User: My target is YhjD, a protein from Bacillaceae, and my binder is a nanobody.

Target: MRYLNEDELRLASRFLFLSMAITVIKQDLELIEQEKIFKIKEPYLRLLQKMQHVATIERRHLRKQMTDQHLQVITYEKTDSFTSFLFICKGKEEKRNYFNPAIRKKVEIIIHELMQTVAAPSRV

Starting nanobody: QLQLVESGGGLVQAGGSMRLSCAASGSISGYWMGWHRQAPGKQRELVAAIDDDGTDYDDSVKGRFTISRDNTKNTVYLQMNSLKVEDTAVYYCARYDEDRGEFDYWGQGTQVTVSS

A model of the two together, with the target as the first chain:
Amino acid sequence: MRYLNEDELRLASRFLFLSMAITVIKQDLELIEQEKIFKIKEPYLRLLQKMQHVATIERRHLRKQMTDQHLQVITYEKTDSFTSFLFICKGKEEKRNYFNPAIRKKVEIIIHELMQTVAAPSRV
Amino acid sequence: QLQLVESGGGLVQAGGSMRLSCAASGSISGYWMGWHRQAPGKQRELVAAIDDDGTDYDDSVKGRFTISRDNTKNTVYLQMNSLKVEDTAVYYCARYDEDRGEFDYWGQGTQVTVSS
Repeated sequence: MRYLNEDELRLASRFLFLSMAITVIKQDLELIEQEKIFKIKEPYLRLLQKMQHVATIERRHLRKQMTDQHLQVITYEKTDSFTSFLFICKGKEEKRNYFNPAIRKKVEIIIHELMQTVAAPSRV
Repeated sequence: QLQLVESGGGLVQAGGSMRLSCAASGSISGYWMGWHRQAPGKQRELVAAIDDDGTDYDDSVKGRFTISRDNTKNTVYLQMNSLKVEDTAVYYCARYDEDRGEFDYWGQGTQVTVSS
């Protein structure tokens, strides 16, 4: 039985995949900082830092919405092909089993959106 | 509602080849389509999956199985080469709903039996 409606699932799913994107950006920032093969890395670091900032602000708004609606999502199990998440709404639980390549594509789309957002022309 | 019908299963000797087909009653464009298998006494497992842009394979079949699709026929194929006895299973076609995180439509399955 499914307990989340479409809006609740959309909200919890956005929070989930945005959180993954933030993790990927953090890891990429650390890797680029350590790498010695870049001649000039500051523009890439600045880009990723702006993306992290925008994503963190959005996640804070989503977390408030989830708390207001008594929604939670937590990782349950990860295998080679699937990652299971437990979606909790008002004390009722449903498990969803996401296909890992599809998760990667959702995270890539979010990262692309963030890149577009921070790359928009801006004059000081 | 979407209908999925598998065909092409049967008996084959180890080392042989077989091609499975999954005909869909509607468009499969924009969806991950998967082949699963279930051997006697085992859990159903994803074998291969395909969407518009990419494929994914279980490690046990990489290099031996190839998933493909024909969007004009709304059909997904699984070419199985170098078959092993452990490939014996009922093979199911399914559509993945990435927004719900589940396979929402399944075929009835086709038996593949690999004899030594």

What is the site like?

Reply: It spans strands and helices. Target F82, F99 and P101 offer a hydrophobic patch, with positively charged R2, R96, K105 and K106 nearby. Numbering is sequential along each chain, with no antibody scheme. The structures and binding effects here may be plausible, but all are computed rather than measured.

User: With the starting design as the reference, what does G101W do?

Reply: It is inferior by the score. Binder G101, in CDR3, makes a backbone-to-backbone hydrogen bond with target N97. The variant has no reliable pose, but tryptophan may be too bulky for such a close approach.

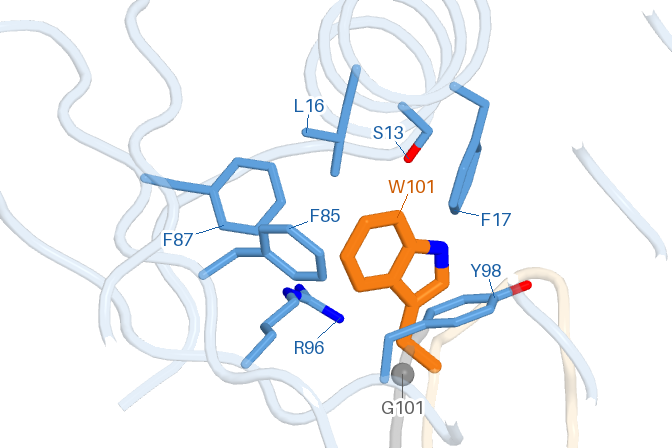
G101W near target R96 and Y98, with the old side chain gray, the new one orange and target residues blue. These views use one predicted model apiece and draw its polar contacts as dashes; the discussion ignores those that don't recur across predictions.

User: What about W32T+E98Q?

Reply: The pair comes out behind in the prediction. W32 in CDR1 rests against target F99 and P101, and E98 in CDR3 against target K106. Threonine would cover less hydrophobic surface, though the new contacts are uncertain and neither substitution is isolated.

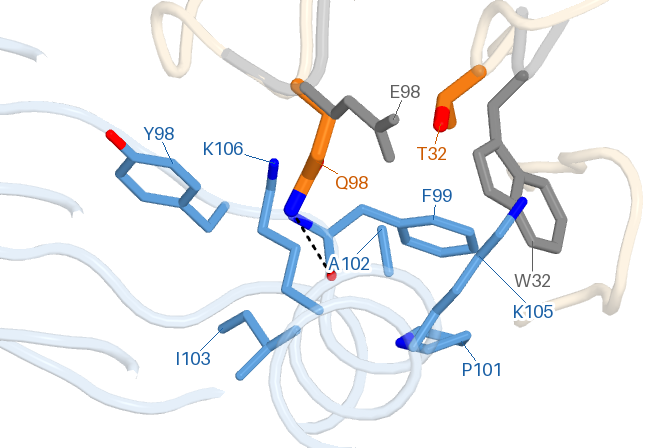
W32T+E98Q with target F99, P101 and K106.

User: And R100A?

Reply: The predicted effect is negative. Binder R100 touches target L9 and forms a backbone hydrogen bond with target R96, despite their like charges. Alanine's placement is unclear; losing the L9 contact may outweigh any relief from repulsion.

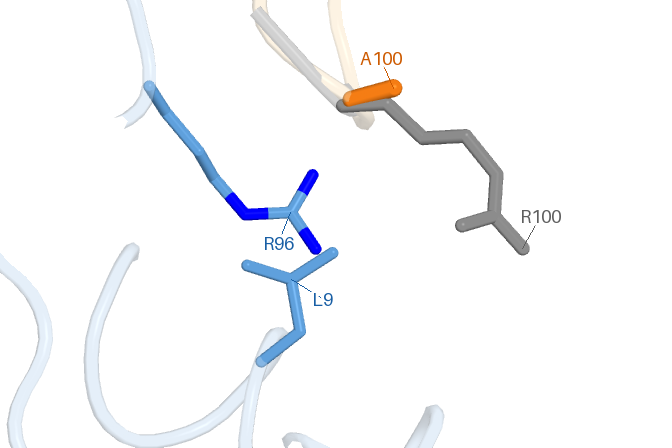
R100A with target L9 and R96.

User: How does Y96K+E102W fare?

Reply: It is predicted to destabilize the complex. In CDR3, Y96 contacts target Y98, F99 and A102 and hydrogen-bonds to the F99 backbone, while E102 forms a salt bridge with target R2. No dependable pose emerges, and disrupting either could matter.

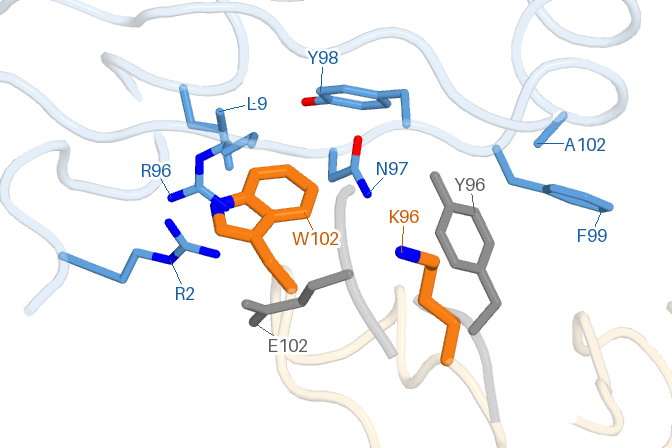
Y96K+E102W laid onto the earlier pose, with target R2, Y98 and F99.

User: And Y96R alone?

Reply: This variant is inferior by the score. Its geometry is unresolved, but a flexible, charged arginine probably replaces the ring poorly against target Y98 and F99.

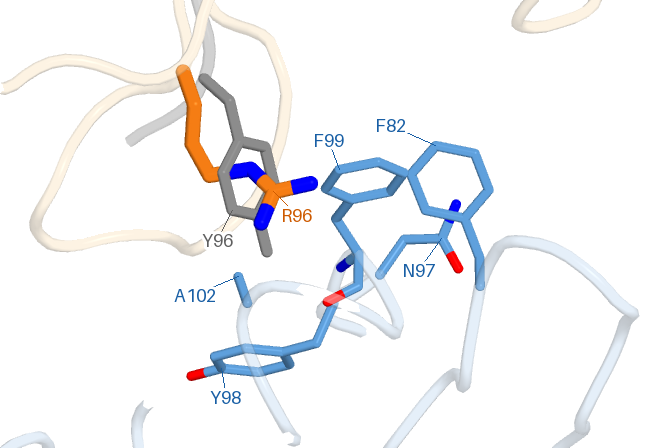
Y96R laid onto the earlier pose, with target Y98, F99 and A102.

User: What does E98Y+F103Y do?

Reply: Its predicted effect is negative. It removes an acid beside target K106 and adds a hydroxyl where CDR3's F103 meets target F82. Either could be costly, and there is no trustworthy structure to consult.

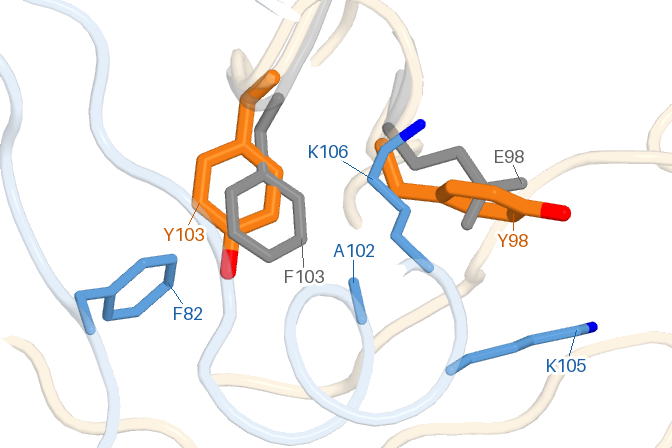
E98Y+F103Y with target F82 and K106.

User: How about A49W+E98D?

Reply: The prediction puts it behind. A49 in CDR2 lies against target F99, where tryptophan might not fit, while aspartate shortens the side chain reaching target K106. The pose is uncertain and the effects are inseparable.

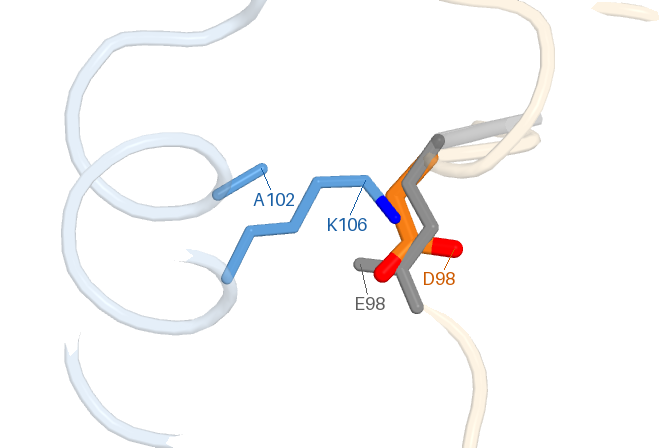
E98D with target A102 and K106.

User: And A49I?

Reply: It is predicted to destabilize the complex. Isoleucine cannot be placed confidently, but since it keeps the position hydrophobic, the result suggests limited room beside target F99.

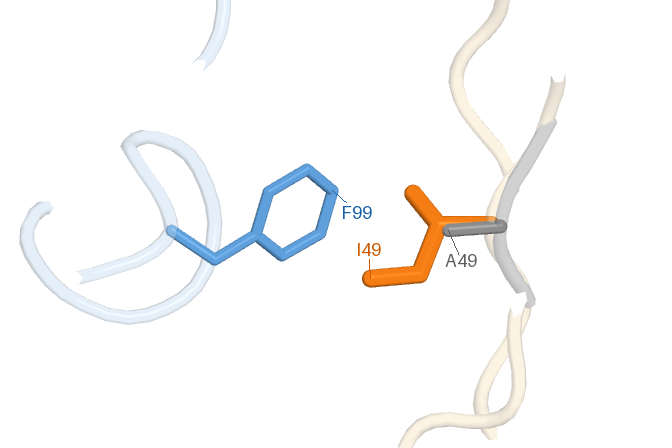
A49I laid onto the earlier pose, with target F99.

User: What happens with W32L+E102Q?

Reply: By the score, it is inferior. Leucine offers target F99 and P101 less surface, and glutamine cannot form a salt bridge with target R2. With no settled pose, both remain possible causes.

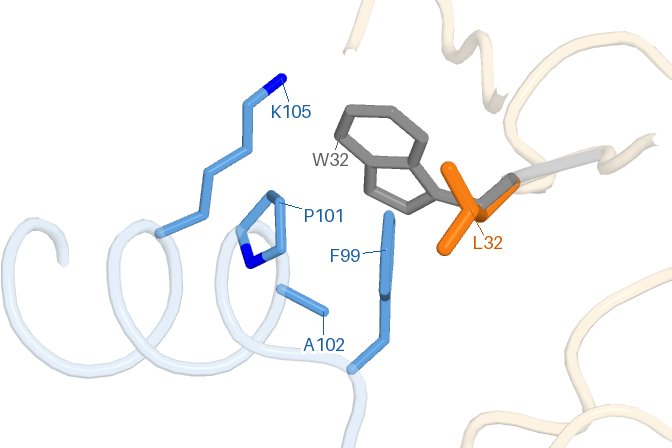
W32L laid onto the earlier pose, with target F99 and P101.

User: And G54R+D99E?

Reply: This pair comes out ahead in the prediction and becomes the reference. G54 in CDR2 has no consistent contact, whereas R54 lies along target K105 and forms a salt bridge with target E108. In CDR3, D99's salt bridge with target K106 gives way to E99 merely grazing target L9, S13, Y98 and K106. The arginine's contacts could explain the gain, but neither substitution is tested alone.

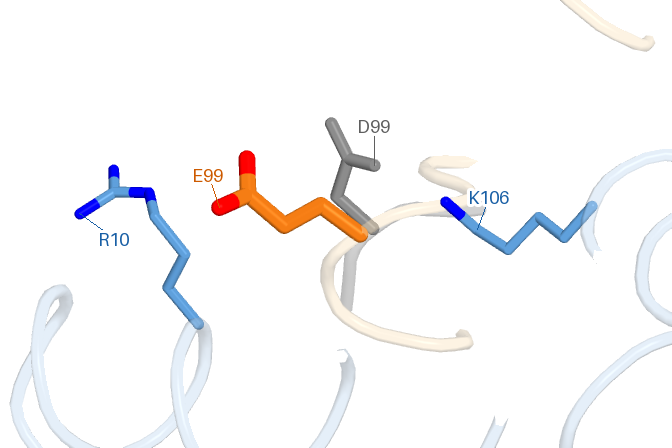
D99E with target R10 and K106.

User: What does W32F do?

Reply: The predicted effect is negative. In this reference, binder W32 covers target F99, P101 and A102. Phenylalanine's contacts are uncertain, but its smaller ring probably spans less of that patch.

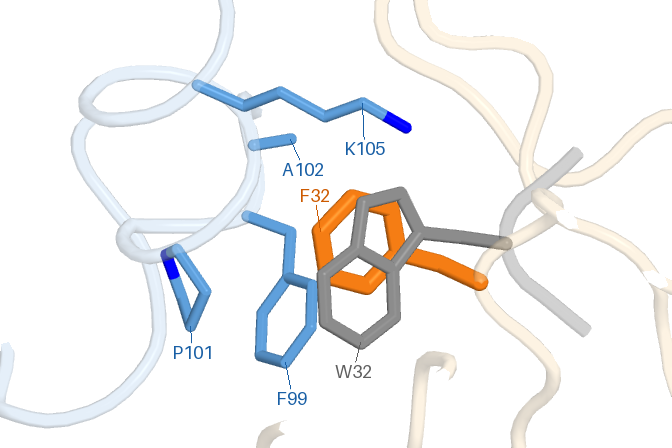
W32F with target F99, P101 and A102.

User: And W32Y?

Reply: It comes out far behind in the prediction, without a reliable pose. An aromatic ring alone seems insufficient here, and tyrosine may also put a hydroxyl against nonpolar surface.

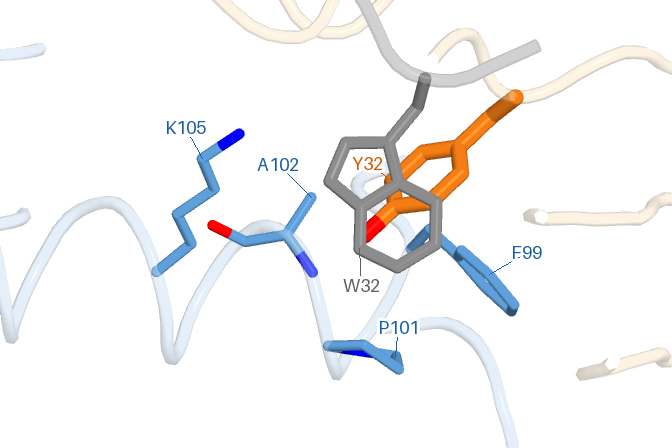
W32Y with target F99, P101 and A102.

User: How does D51S+G101A fare?

Reply: It is inferior by the score. Serine cannot keep the salt bridge from CDR2's D51 to target K105, and alanine might disturb the backbone pairing with target N97. The structure is too uncertain to distinguish these explanations.

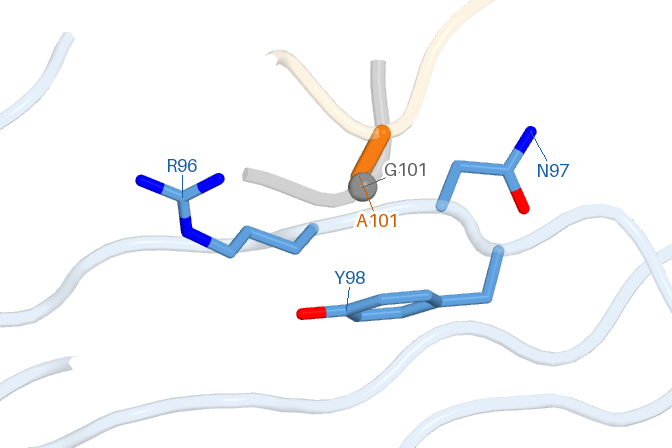
G101A with target R96, N97 and Y98.

User: What about D51F+R54I?

Reply: Together they are predicted to destabilize the complex. They remove the charges that pair with target K105 and E108. Where the replacements sit is unclear, as is each one's share of the loss.

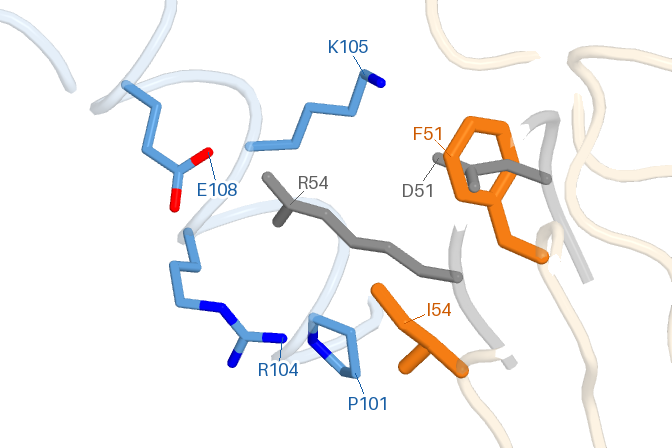
D51F+R54I with target K105 and E108.

User: And D56Y?

Reply: It is superior by the score and is carried forward. D56 in CDR2 sits against target F99 and P101. Tyrosine keeps both contacts and adds a hydrogen bond to target S81. A ring probably suits this hydrophobic patch better than a carboxylate, which is costly to shield from water.

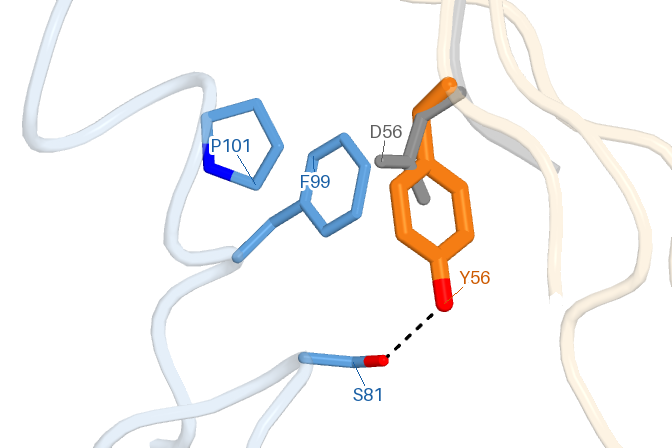
D56Y with target S81, F99 and P101.

User: What does Y56T do?

Reply: The predicted effect is strongly negative. No clear pose results, but threonine is probably too short to cover target F99 while reaching target S81.

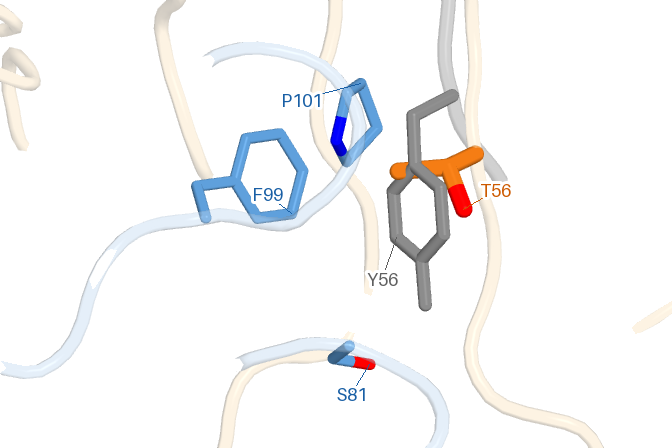
Y56T with target S81, F99 and P101.

User: How about D51Y?

Reply: It is predicted to stabilize the complex, making this the reference. Binder position 51 trades its salt bridge with target K105 for packing, plausibly of the ring against lysine's hydrocarbon stem. Elsewhere, binder Y56 and R100 gain packing against target S81 and L9, respectively, while binder R54, Y56 and F103 lose it against target K105, P101 and F82. These mixed changes only partly explain the gain.

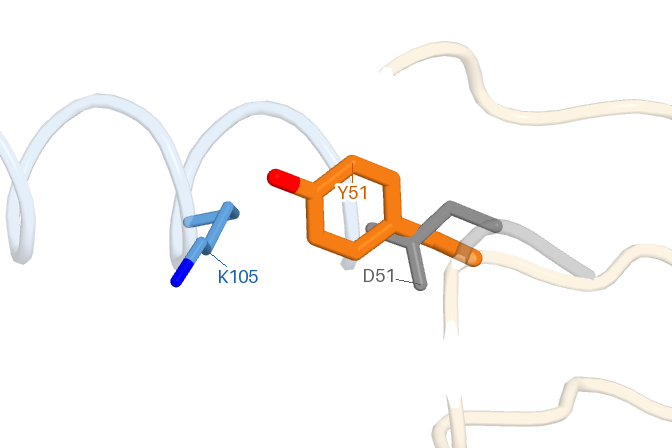
D51Y with target K105.

User: And Y51K?

Reply: By the score, it is far inferior. Unlike tyrosine, binder K51 holds no consistent contact, perhaps because target K105 repels it. The binder also loses W32's contact with target A102, R54's salt bridge with target E108 and E99's backbone hydrogen bond with target Y98. Binder E98 gains contacts with target A102 and K106, but framework D59 approaches the like-charged target D80.

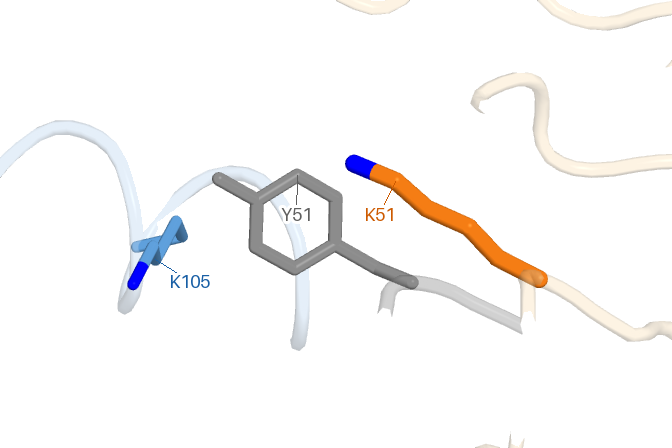
Y51K with target K105.

User: What happens with E98D+D104A?

Reply: The predicted effect is positive, and both substitutions are kept. Binder E98 only brushes the target, whereas D98 nestles against target K105 and forms a salt bridge with it. CDR3 position 104 has no steady contact before or after. Binder F103 gains target F99, E99 loses its backbone bond with target Y98, and R100 loses both its contact with target L9 and its charge clash with target R96. The new salt bridge may help, but E98D is never isolated, and it comes out behind alongside A49W.

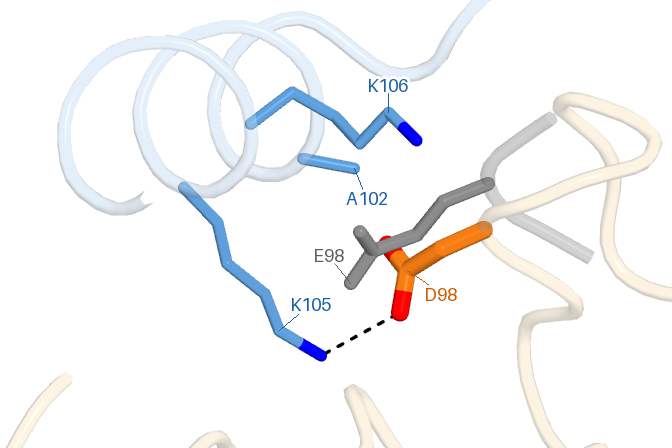
E98D with target A102, K105 and K106.

User: Which design is best overall?

Reply: The one carrying D51Y+G54R+D56Y+E98D+D99E+D104A. It comes out far ahead of the start in the prediction, with moderate confidence in its modelled interface.

Final nanobody: QLQLVESGGGLVQAGGSMRLSCAASGSISGYWMGWHRQAPGKQRELVAAIYDDRTYYDDSVKGRFTISRDNTKNTVYLQMNSLKVEDTAVYYCARYDDERGEFAYWGQGTQVTVSS

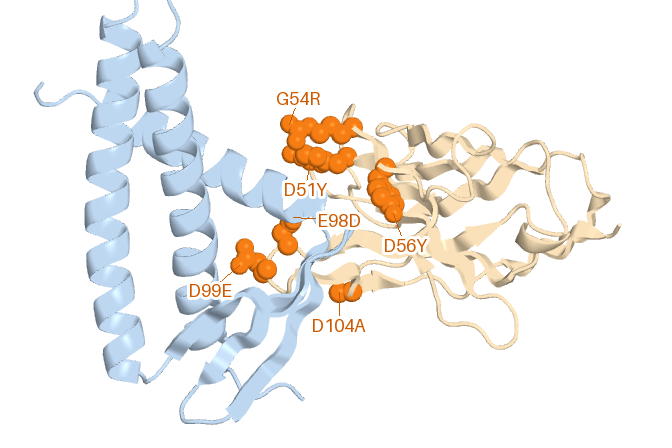
The whole final complex, with the target pale blue, the binder pale orange and side chains that differ from the start as orange spheres.

User: What does this target want from a binder?

Reply: The predictions favor a largely aromatic cluster around target F99: binder W32 for broad coverage, Y56 and Y96 for rings that also hydrogen-bond, L46 and F103 alongside, and a small A49. At target K105 they favor packing from binder Y51, with D98 supplying the opposite charge. Binder R54 and E102 pair with target E108 and R2, though the separate value of these salt bridges is untested. The predictions also favor keeping binder R100 and G101 beside the target strand. On the binder, they disfavor smaller side chains at 32, threonine at 56, bulk at 49 or 101, and positive charge at 51 or 96.